# Editing a nanobody against a DUF3221 domain-containing protein

The starting design is a 122-residue nanobody (VHH) that cannot be placed reliably on its target, a DUF3221 domain-containing protein. All structures and effects on binding described here are computed from predicted interfaces, not measured.

Target sequence: MKRKFFMAFTVILLSISLAGCGKADMEGIILEVTENEILLSENLSLDKYEDIKNKSISEIQGEEKGIPLIYLAYDNTEEWSKGDEVKVWIDGDIFASYPGRAKAKKIQFKK

Starting design: QVQLVESGGGMVQPGGSLRLSCAASGFSLREYWTSWVRRAPGKGPEWVSTISAGGGETYYADSVKGRFTISRDNAKNTLYLQMNSLKPEDTALYYCARVLIFSSGKFEYDHWGQGTQVTVSS

Residues are numbered sequentially along each chain, not by an antibody scheme, and belong to the binder unless marked as the target's. Each variant is made from and compared with the parent, the best design at that point.

## Ala53 to Val

Following the edit of Ala53 to Val in CDR2, the complex shows impaired predicted binding. Valine is bulkier and branches close to the backbone, but neither design docks reliably, so no contact explains the loss. Ala53 stays.

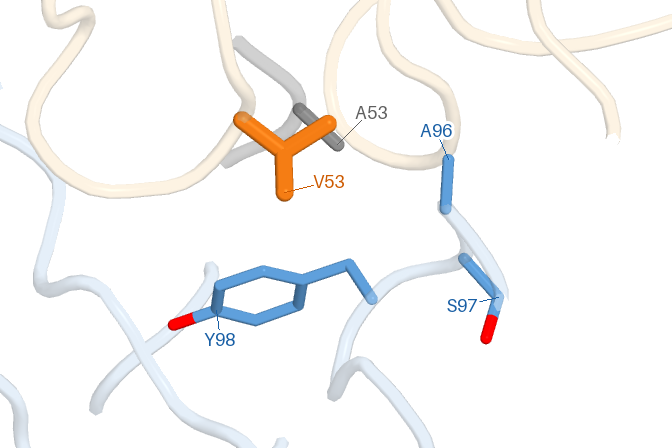
Ala53 to Val, with the old side chain in gray, the new one in orange, and target Ala96, Ser97 and Tyr98 in blue. Here and below, any dashes link polar atoms that lie close in one sampled model; the text follows the consensus of the predictions, so the two can differ.

## Leu100 to Gln

Changing Leu100 to Gln in CDR3 is predicted to make the binder less potent than the parent. A hydrophobic side chain gives way to a polar amide, though without a dependable pose for either design the cause is unknown. Leu100 is kept.

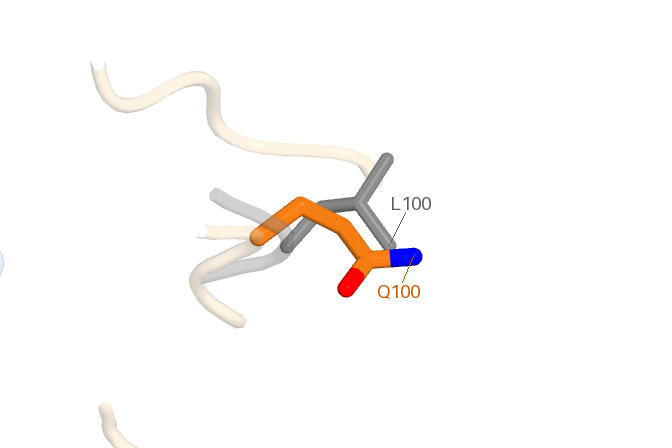
Leu100 to Gln, with the parent laid onto the variant's pose and no target residue near enough to draw.

## Glu31 to Asp

The Glu31 to Asp variant shows essentially unchanged computed binding. This CDR1 edit keeps the negative charge and shortens the side chain by one carbon. The binder's placement remains uncertain, and the parent stands.

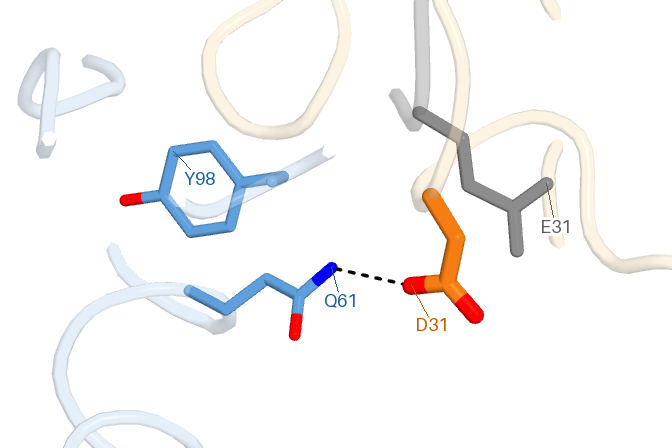
Glu31 to Asp, shown with target Gln61 and Tyr98.

## Gly105 to Gln and Asp110 to Phe

The variant combining Gly105 to Gln with Asp110 to Phe is expected to bind about as strongly as the parent. CDR3 trades a flexible glycine for an amide and an acid for an aromatic ring, yet finds no definite site. Neither edit is kept.

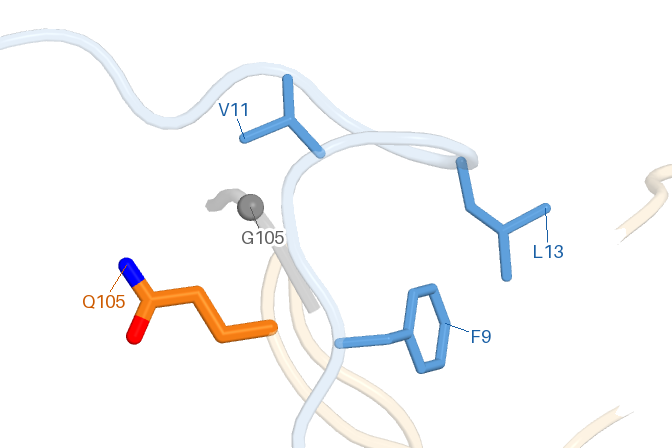
Gly105 to Gln, shown with target Phe9, Val11 and Leu13.

## Ile101 to Lys

After Ile101 is changed to Lys in CDR3, predicted binding improves greatly. Where the parent has no settled position, the variant docks with Lys101 lying against target Asp93 and Phe95 and forming a salt bridge with that aspartate.

Lysine plausibly suits both neighbors: its hydrocarbon stem can rest on an aromatic ring while its charged tip pairs with a carboxylate, which isoleucine cannot do. This variant becomes the parent.

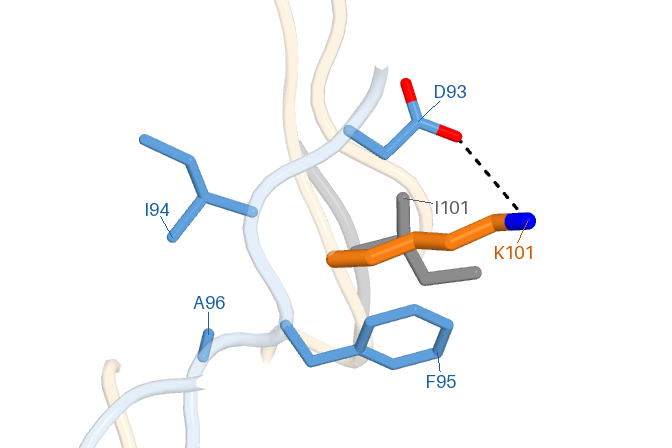
Ile101 to Lys near target Asp93, Ile94, Phe95 and Ala96, with the parent laid onto the variant's pose.

## Val99 to Leu and Lys106 to Phe

Val99 to Leu together with Lys106 to Phe, both in CDR3, is predicted to leave the binder about equally potent. Leu99 rests on target Ala96 as the valine does. Phe106 sits against target Phe6, which the lysine only grazes, and a shift in pose brings Phe107 onto target Ile12. The added hydrophobic contact brings no evident benefit, and neither edit is retained.

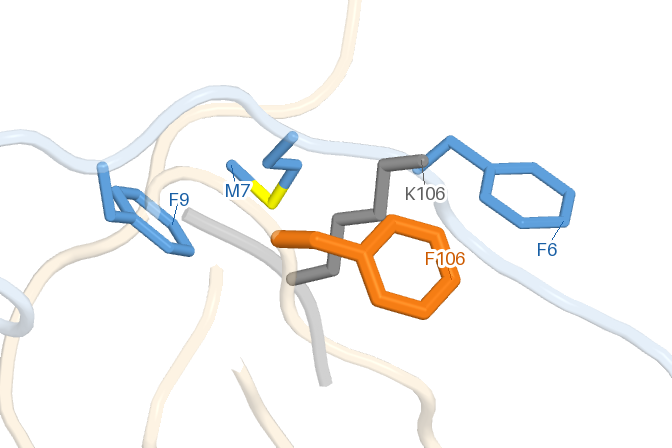
Lys106 to Phe, shown with target Phe6, Met7 and Phe9.

## Phe102 to Leu

The Phe102 to Leu variant shows reduced binding in the modelled complex. In the parent, this CDR3 ring lies against target Phe9, Ile94 and Ala96, and its backbone hydrogen-bonds to that of target Ile94. Leucine keeps the bond but meets target Leu13 instead, while the binder moves and Ser103 loses its packing against target Asp93. The broad ring appears to cover this surface better, and Phe102 stays.

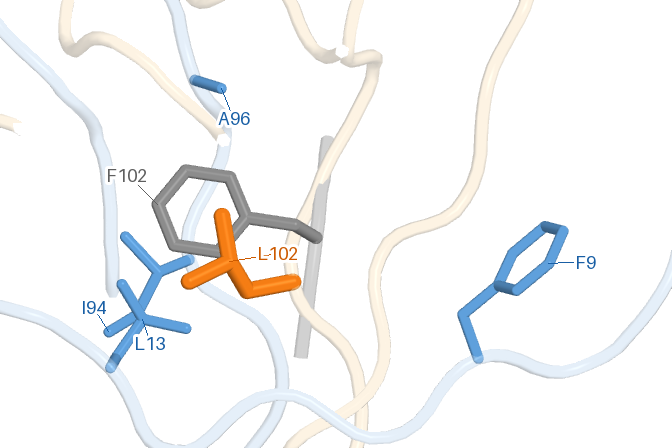
Phe102 to Leu, shown with target Phe9, Leu13, Ile94 and Ala96.

## Lys101 to Tyr

The Lys101 to Tyr variant is expected to bind less strongly. In a shifted pose, tyrosine still contacts target Asp93 and Phe95, but its neutral side chain cannot form the salt bridge. This suggests that packing alone does not replace the charge pair. Lys101 is kept.

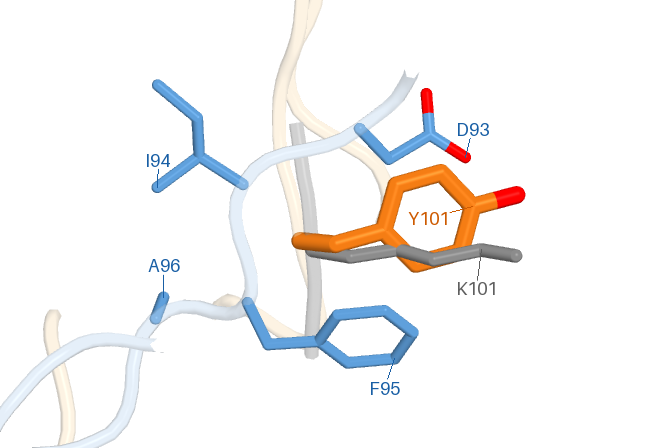
Lys101 to Tyr, shown with target Asp93, Ile94, Phe95 and Ala96.

## Gly54 to Val

Following the edit of Gly54 to Val in CDR2, the complex shows improved predicted binding. Glycine only skims target Gly66, Ile67 and Tyr98, whereas valine settles against target Gly66 and Tyr98. The binder repositions, giving up the packing of Arg30 against target Gln61 and of Ala53 against target Tyr98. A compact hydrophobic side chain seems to fill space that glycine leaves open, outweighing those losses. Val54 is carried forward.

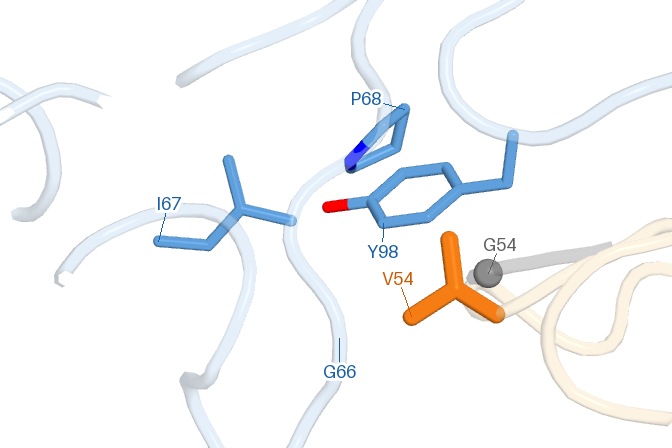
Gly54 to Val near target Gly66, Ile67, Pro68 and Tyr98, with the parent laid onto the variant's pose.

## Lys101 to Ser and Phe102 to Leu

Combining Lys101 to Ser with Phe102 to Leu is predicted to render the binder far less potent. In the parent, these residues supply the salt bridge to target Asp93 and cover target Ile94, Phe95 and Ala96. With both replaced, the binder no longer docks reliably. This variant alone cannot divide the loss between the edits, and both are dropped.

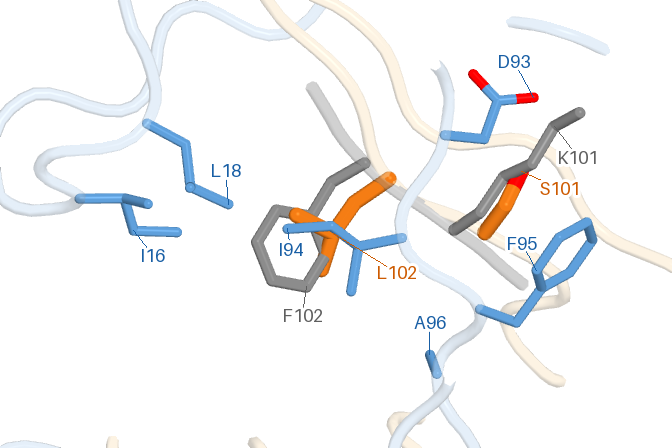
Lys101 to Ser and Phe102 to Leu, shown with target Ile16, Leu18 and Asp93 through Ala96.

## Lys101 to Ser

The Lys101 to Ser variant shows sharply reduced computed binding. Serine remains against target Asp93 and Phe95 but forms no salt bridge. The altered pose brings framework Pro45 onto target Met7 and Trp112 onto target Phe5, without making up the loss. Large and small neutral replacements both fall short, which points to the charge as important. Lys101 stays.

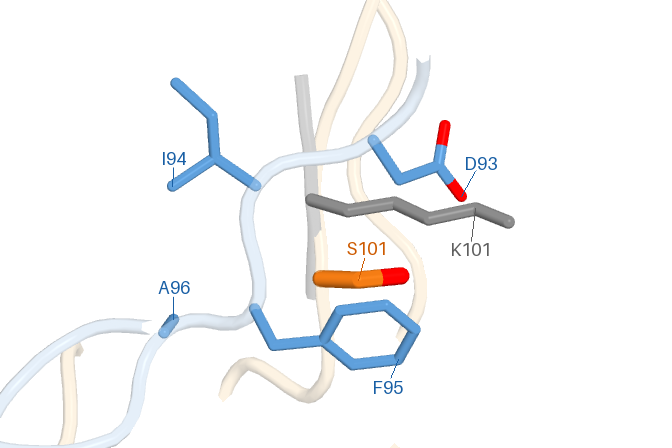
Lys101 to Ser, shown with target Asp93, Ile94, Phe95 and Ala96.

## Ser103 to Tyr and Tyr109 to Phe

The variant carrying Ser103 to Tyr and Tyr109 to Phe in CDR3 is expected to bind much less strongly. Ser103 touches and hydrogen-bonds to target Asp93, whereas Tyr103 lies against target Gly92 and Asp93 without that bond. Position 109 goes from brushing target Met7 to resting on target Phe9.

As the binder shifts, Gly105 gains a backbone hydrogen bond with target Ile12, and Trp112 meets target Phe5. Losing the serine's bond is a plausible cause, but the edits are not separated here. Neither is kept.

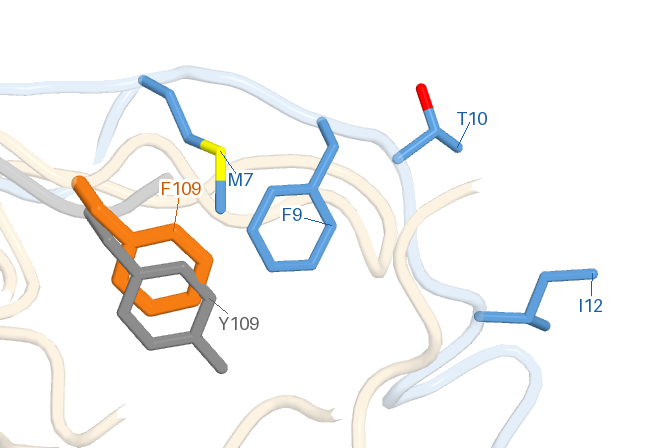
Tyr109 to Phe, shown with target Met7, Phe9, Thr10 and Ile12.

## Gly105 to Glu

After Gly105 is changed to Glu in CDR3, predicted binding is about the same. Glycine's hydrogen bonds to the backbone of target Leu13 and Leu14 give way to glancing contact with target Phe9 and Val11, and Ser103 loses its bond and packing with target Asp93.

In the new pose, Leu100 meets target Phe95, Phe107 meets target Phe9, and Trp112 meets target Phe5. Gains and losses may cancel, implying that the Ser103 bond is not indispensable. The parent stands.

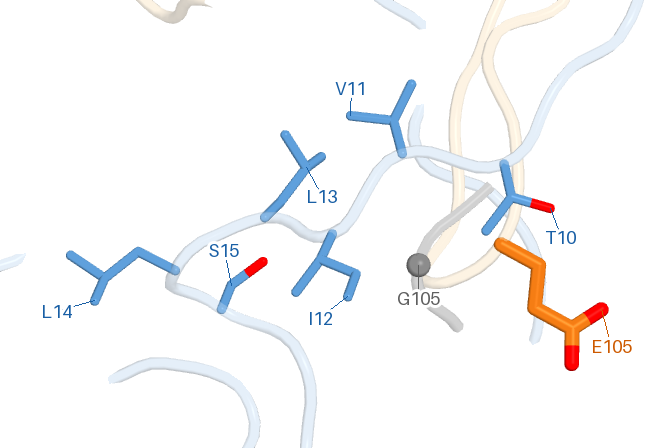
Gly105 to Glu, shown with target Thr10 through Ser15.

## Phe107 to Trp

Changing Phe107 to Trp in CDR3 is predicted to make the binder far less potent. Neither ring makes much contact: phenylalanine grazes target Thr10, and tryptophan target Phe9. However, the pose changes, moving Phe102 off target Ile94 and Ala96 and onto target Phe9, while Ser103 loses its packing against target Asp93. The larger ring may therefore act indirectly, by displacing the rest of the loop. Phe107 is kept.

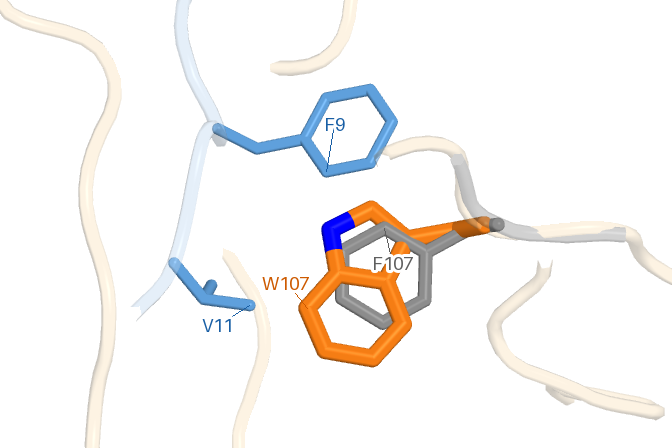
Phe107 to Trp near target Phe9 and Val11, with the parent laid onto the variant's pose.

## Leu100 to Ile and Tyr109 to Ala

The variant with Leu100 to Ile and Tyr109 to Ala shows greatly reduced modelled binding. In the parent, Leu100 pairs backbone to backbone with target Ala96, and Tyr109 only just reaches target Met7. The variant has no dependable placement. Isoleucine's branching near the backbone or the loss of the tyrosine ring could disturb CDR3, but neither is tested alone. Both edits are dropped.

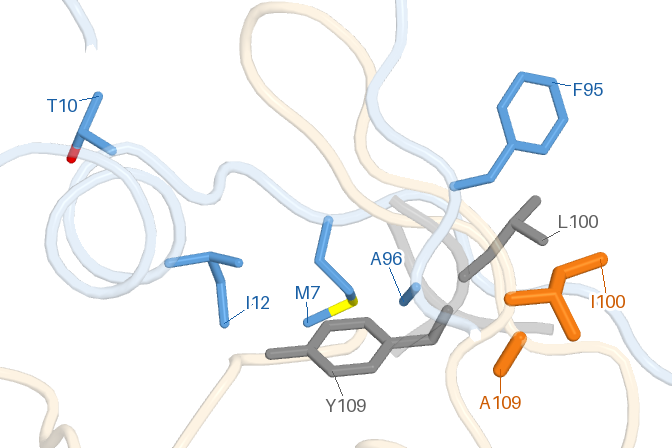
Leu100 to Ile and Tyr109 to Ala, shown with target Met7, Thr10, Ile12, Phe95 and Ala96.

## Glu31 to Asp and Gly56 to Ser

The variant pairing Glu31 to Asp in CDR1 with Gly56 to Ser in CDR2 is expected to bind more strongly. Asp31 keeps the backbone hydrogen bond with target Tyr98 and adds a hydrogen bond to target Gln61. Ser56 lightly touches target Gly66, where glycine makes no consistent contact. The pose adjusts, restoring Arg30 against target Gln61 and bringing Val54 onto target Pro68.

The shorter acid may be better placed to meet the glutamine's amide. However, Glu31 to Asp alone is neutral in the poorly docked starting design, and neither edit is isolated in this parent, so the credit belongs to the pair. Both are carried forward.

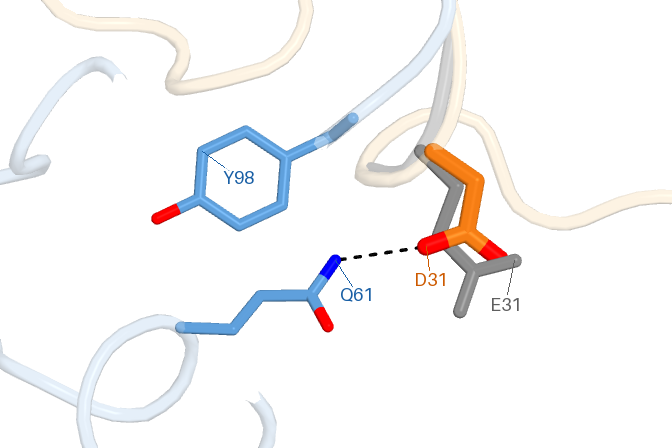
Glu31 to Asp near target Gln61 and Tyr98, with the parent laid onto the variant's pose.

## Ala53 to Glu

Following the edit of Ala53 to Glu, the complex shows severely impaired predicted binding. The pose shifts, but both residues lie against target Tyr98, so the contacts do not explain the loss. Since valine is also unfavorable in the starting design, this position may have room only for a small side chain. Ala53 stays.

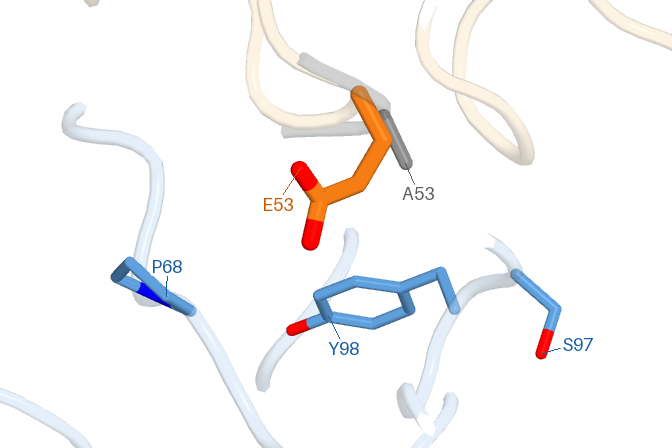
Ala53 to Glu, shown with target Pro68, Ser97 and Tyr98.

## Phe102 to Val

Phe102 to Val is predicted to render the binder much less potent. The backbone bond with target Ile94 survives, but packing against target Ile94 and Ala96 disappears, and in the shifted pose Ser103 no longer rests on target Asp93. As with leucine, a smaller aliphatic side chain seems unable to stand in for the ring. Phe102 is kept.

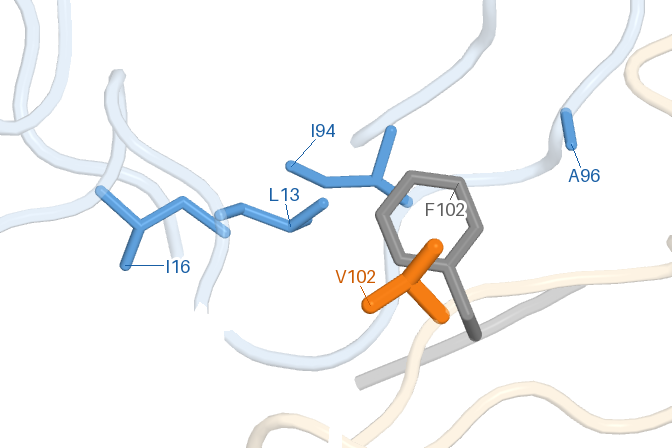
Phe102 to Val, shown with target Leu13, Ile16, Ile94 and Ala96.

## Tyr109 to Phe

The Tyr109 to Phe variant is expected to bind about as strongly as the parent. Although the pose moves, either ring only brushes target Phe9, so the hydroxyl appears dispensable. This points to Ser103 to Tyr as the likelier cause of the earlier paired loss, though the parents differ. The edit is not kept.

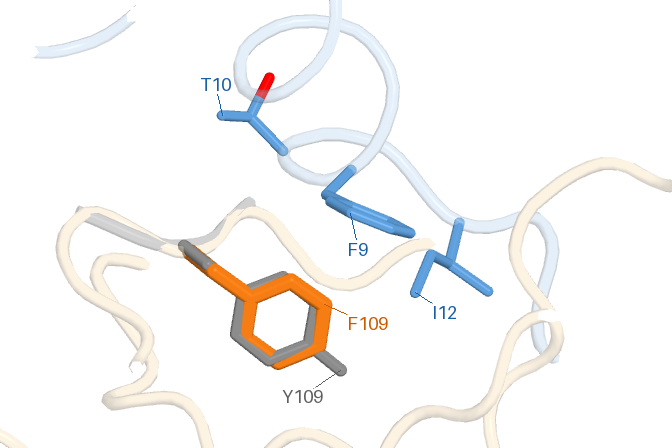
Tyr109 to Phe near target Phe9, Thr10 and Ile12, with the parent laid onto the variant's pose.

## The final design

The best design overall carries Glu31 to Asp, Gly54 to Val, Gly56 to Ser and Ile101 to Lys. Its predicted binding is far better than that of the starting design, and its interface is modelled with confidence.

Final design: QVQLVESGGGMVQPGGSLRLSCAASGFSLRDYWTSWVRRAPGKGPEWVSTISAVGSETYYADSVKGRFTISRDNAKNTLYLQMNSLKPEDTALYYCARVLKFSSGKFEYDHWGQGTQVTVSS

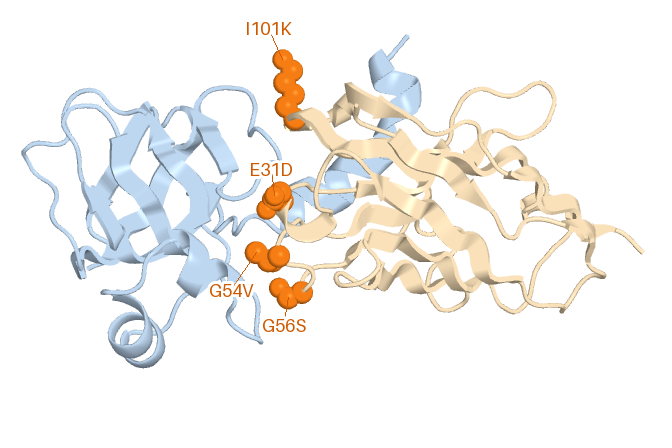
The final complex, with the target in pale blue, the binder in pale orange, and side chains that differ from the start as orange spheres.

## What this target wants from a binder

The predictions favor a binder that follows the target loop from Asp93 to Tyr98. Backbone hydrogen bonds join Phe102 to target Ile94, Trp33 and Leu100 to target Ala96, and Asp31 to target Tyr98. Around them, Trp33 and Val99 cover target Ala96, Leu100 meets target Phe95, and Tyr32 meets target Ser97. Outside this loop, framework Trp47 rests on target Ile12.

In CDR3, the clearest preferences are a positively charged lysine at 101, opposite target Asp93, and an aromatic phenylalanine at 102, over target Ile94 and Ala96. More tentatively, a small polar serine suits 103. In CDR2, the predictions favor a small alanine at 53 and a compact hydrophobic valine at 54, both against target Tyr98. Asp31 and Ser56 are favored as a pair, with Arg30 and Asp31 engaging target Gln61.

The predictions argue against neutral replacements at 101, smaller aliphatic residues at 102, larger residues at 53 and tryptophan at 107. Both variants that replace Leu100 also fare worse, although one carries a second edit. Extra contacts with the target's hydrophobic N-terminal helix bring no predicted gain in these variants, so preserving the fit along the target loop takes priority.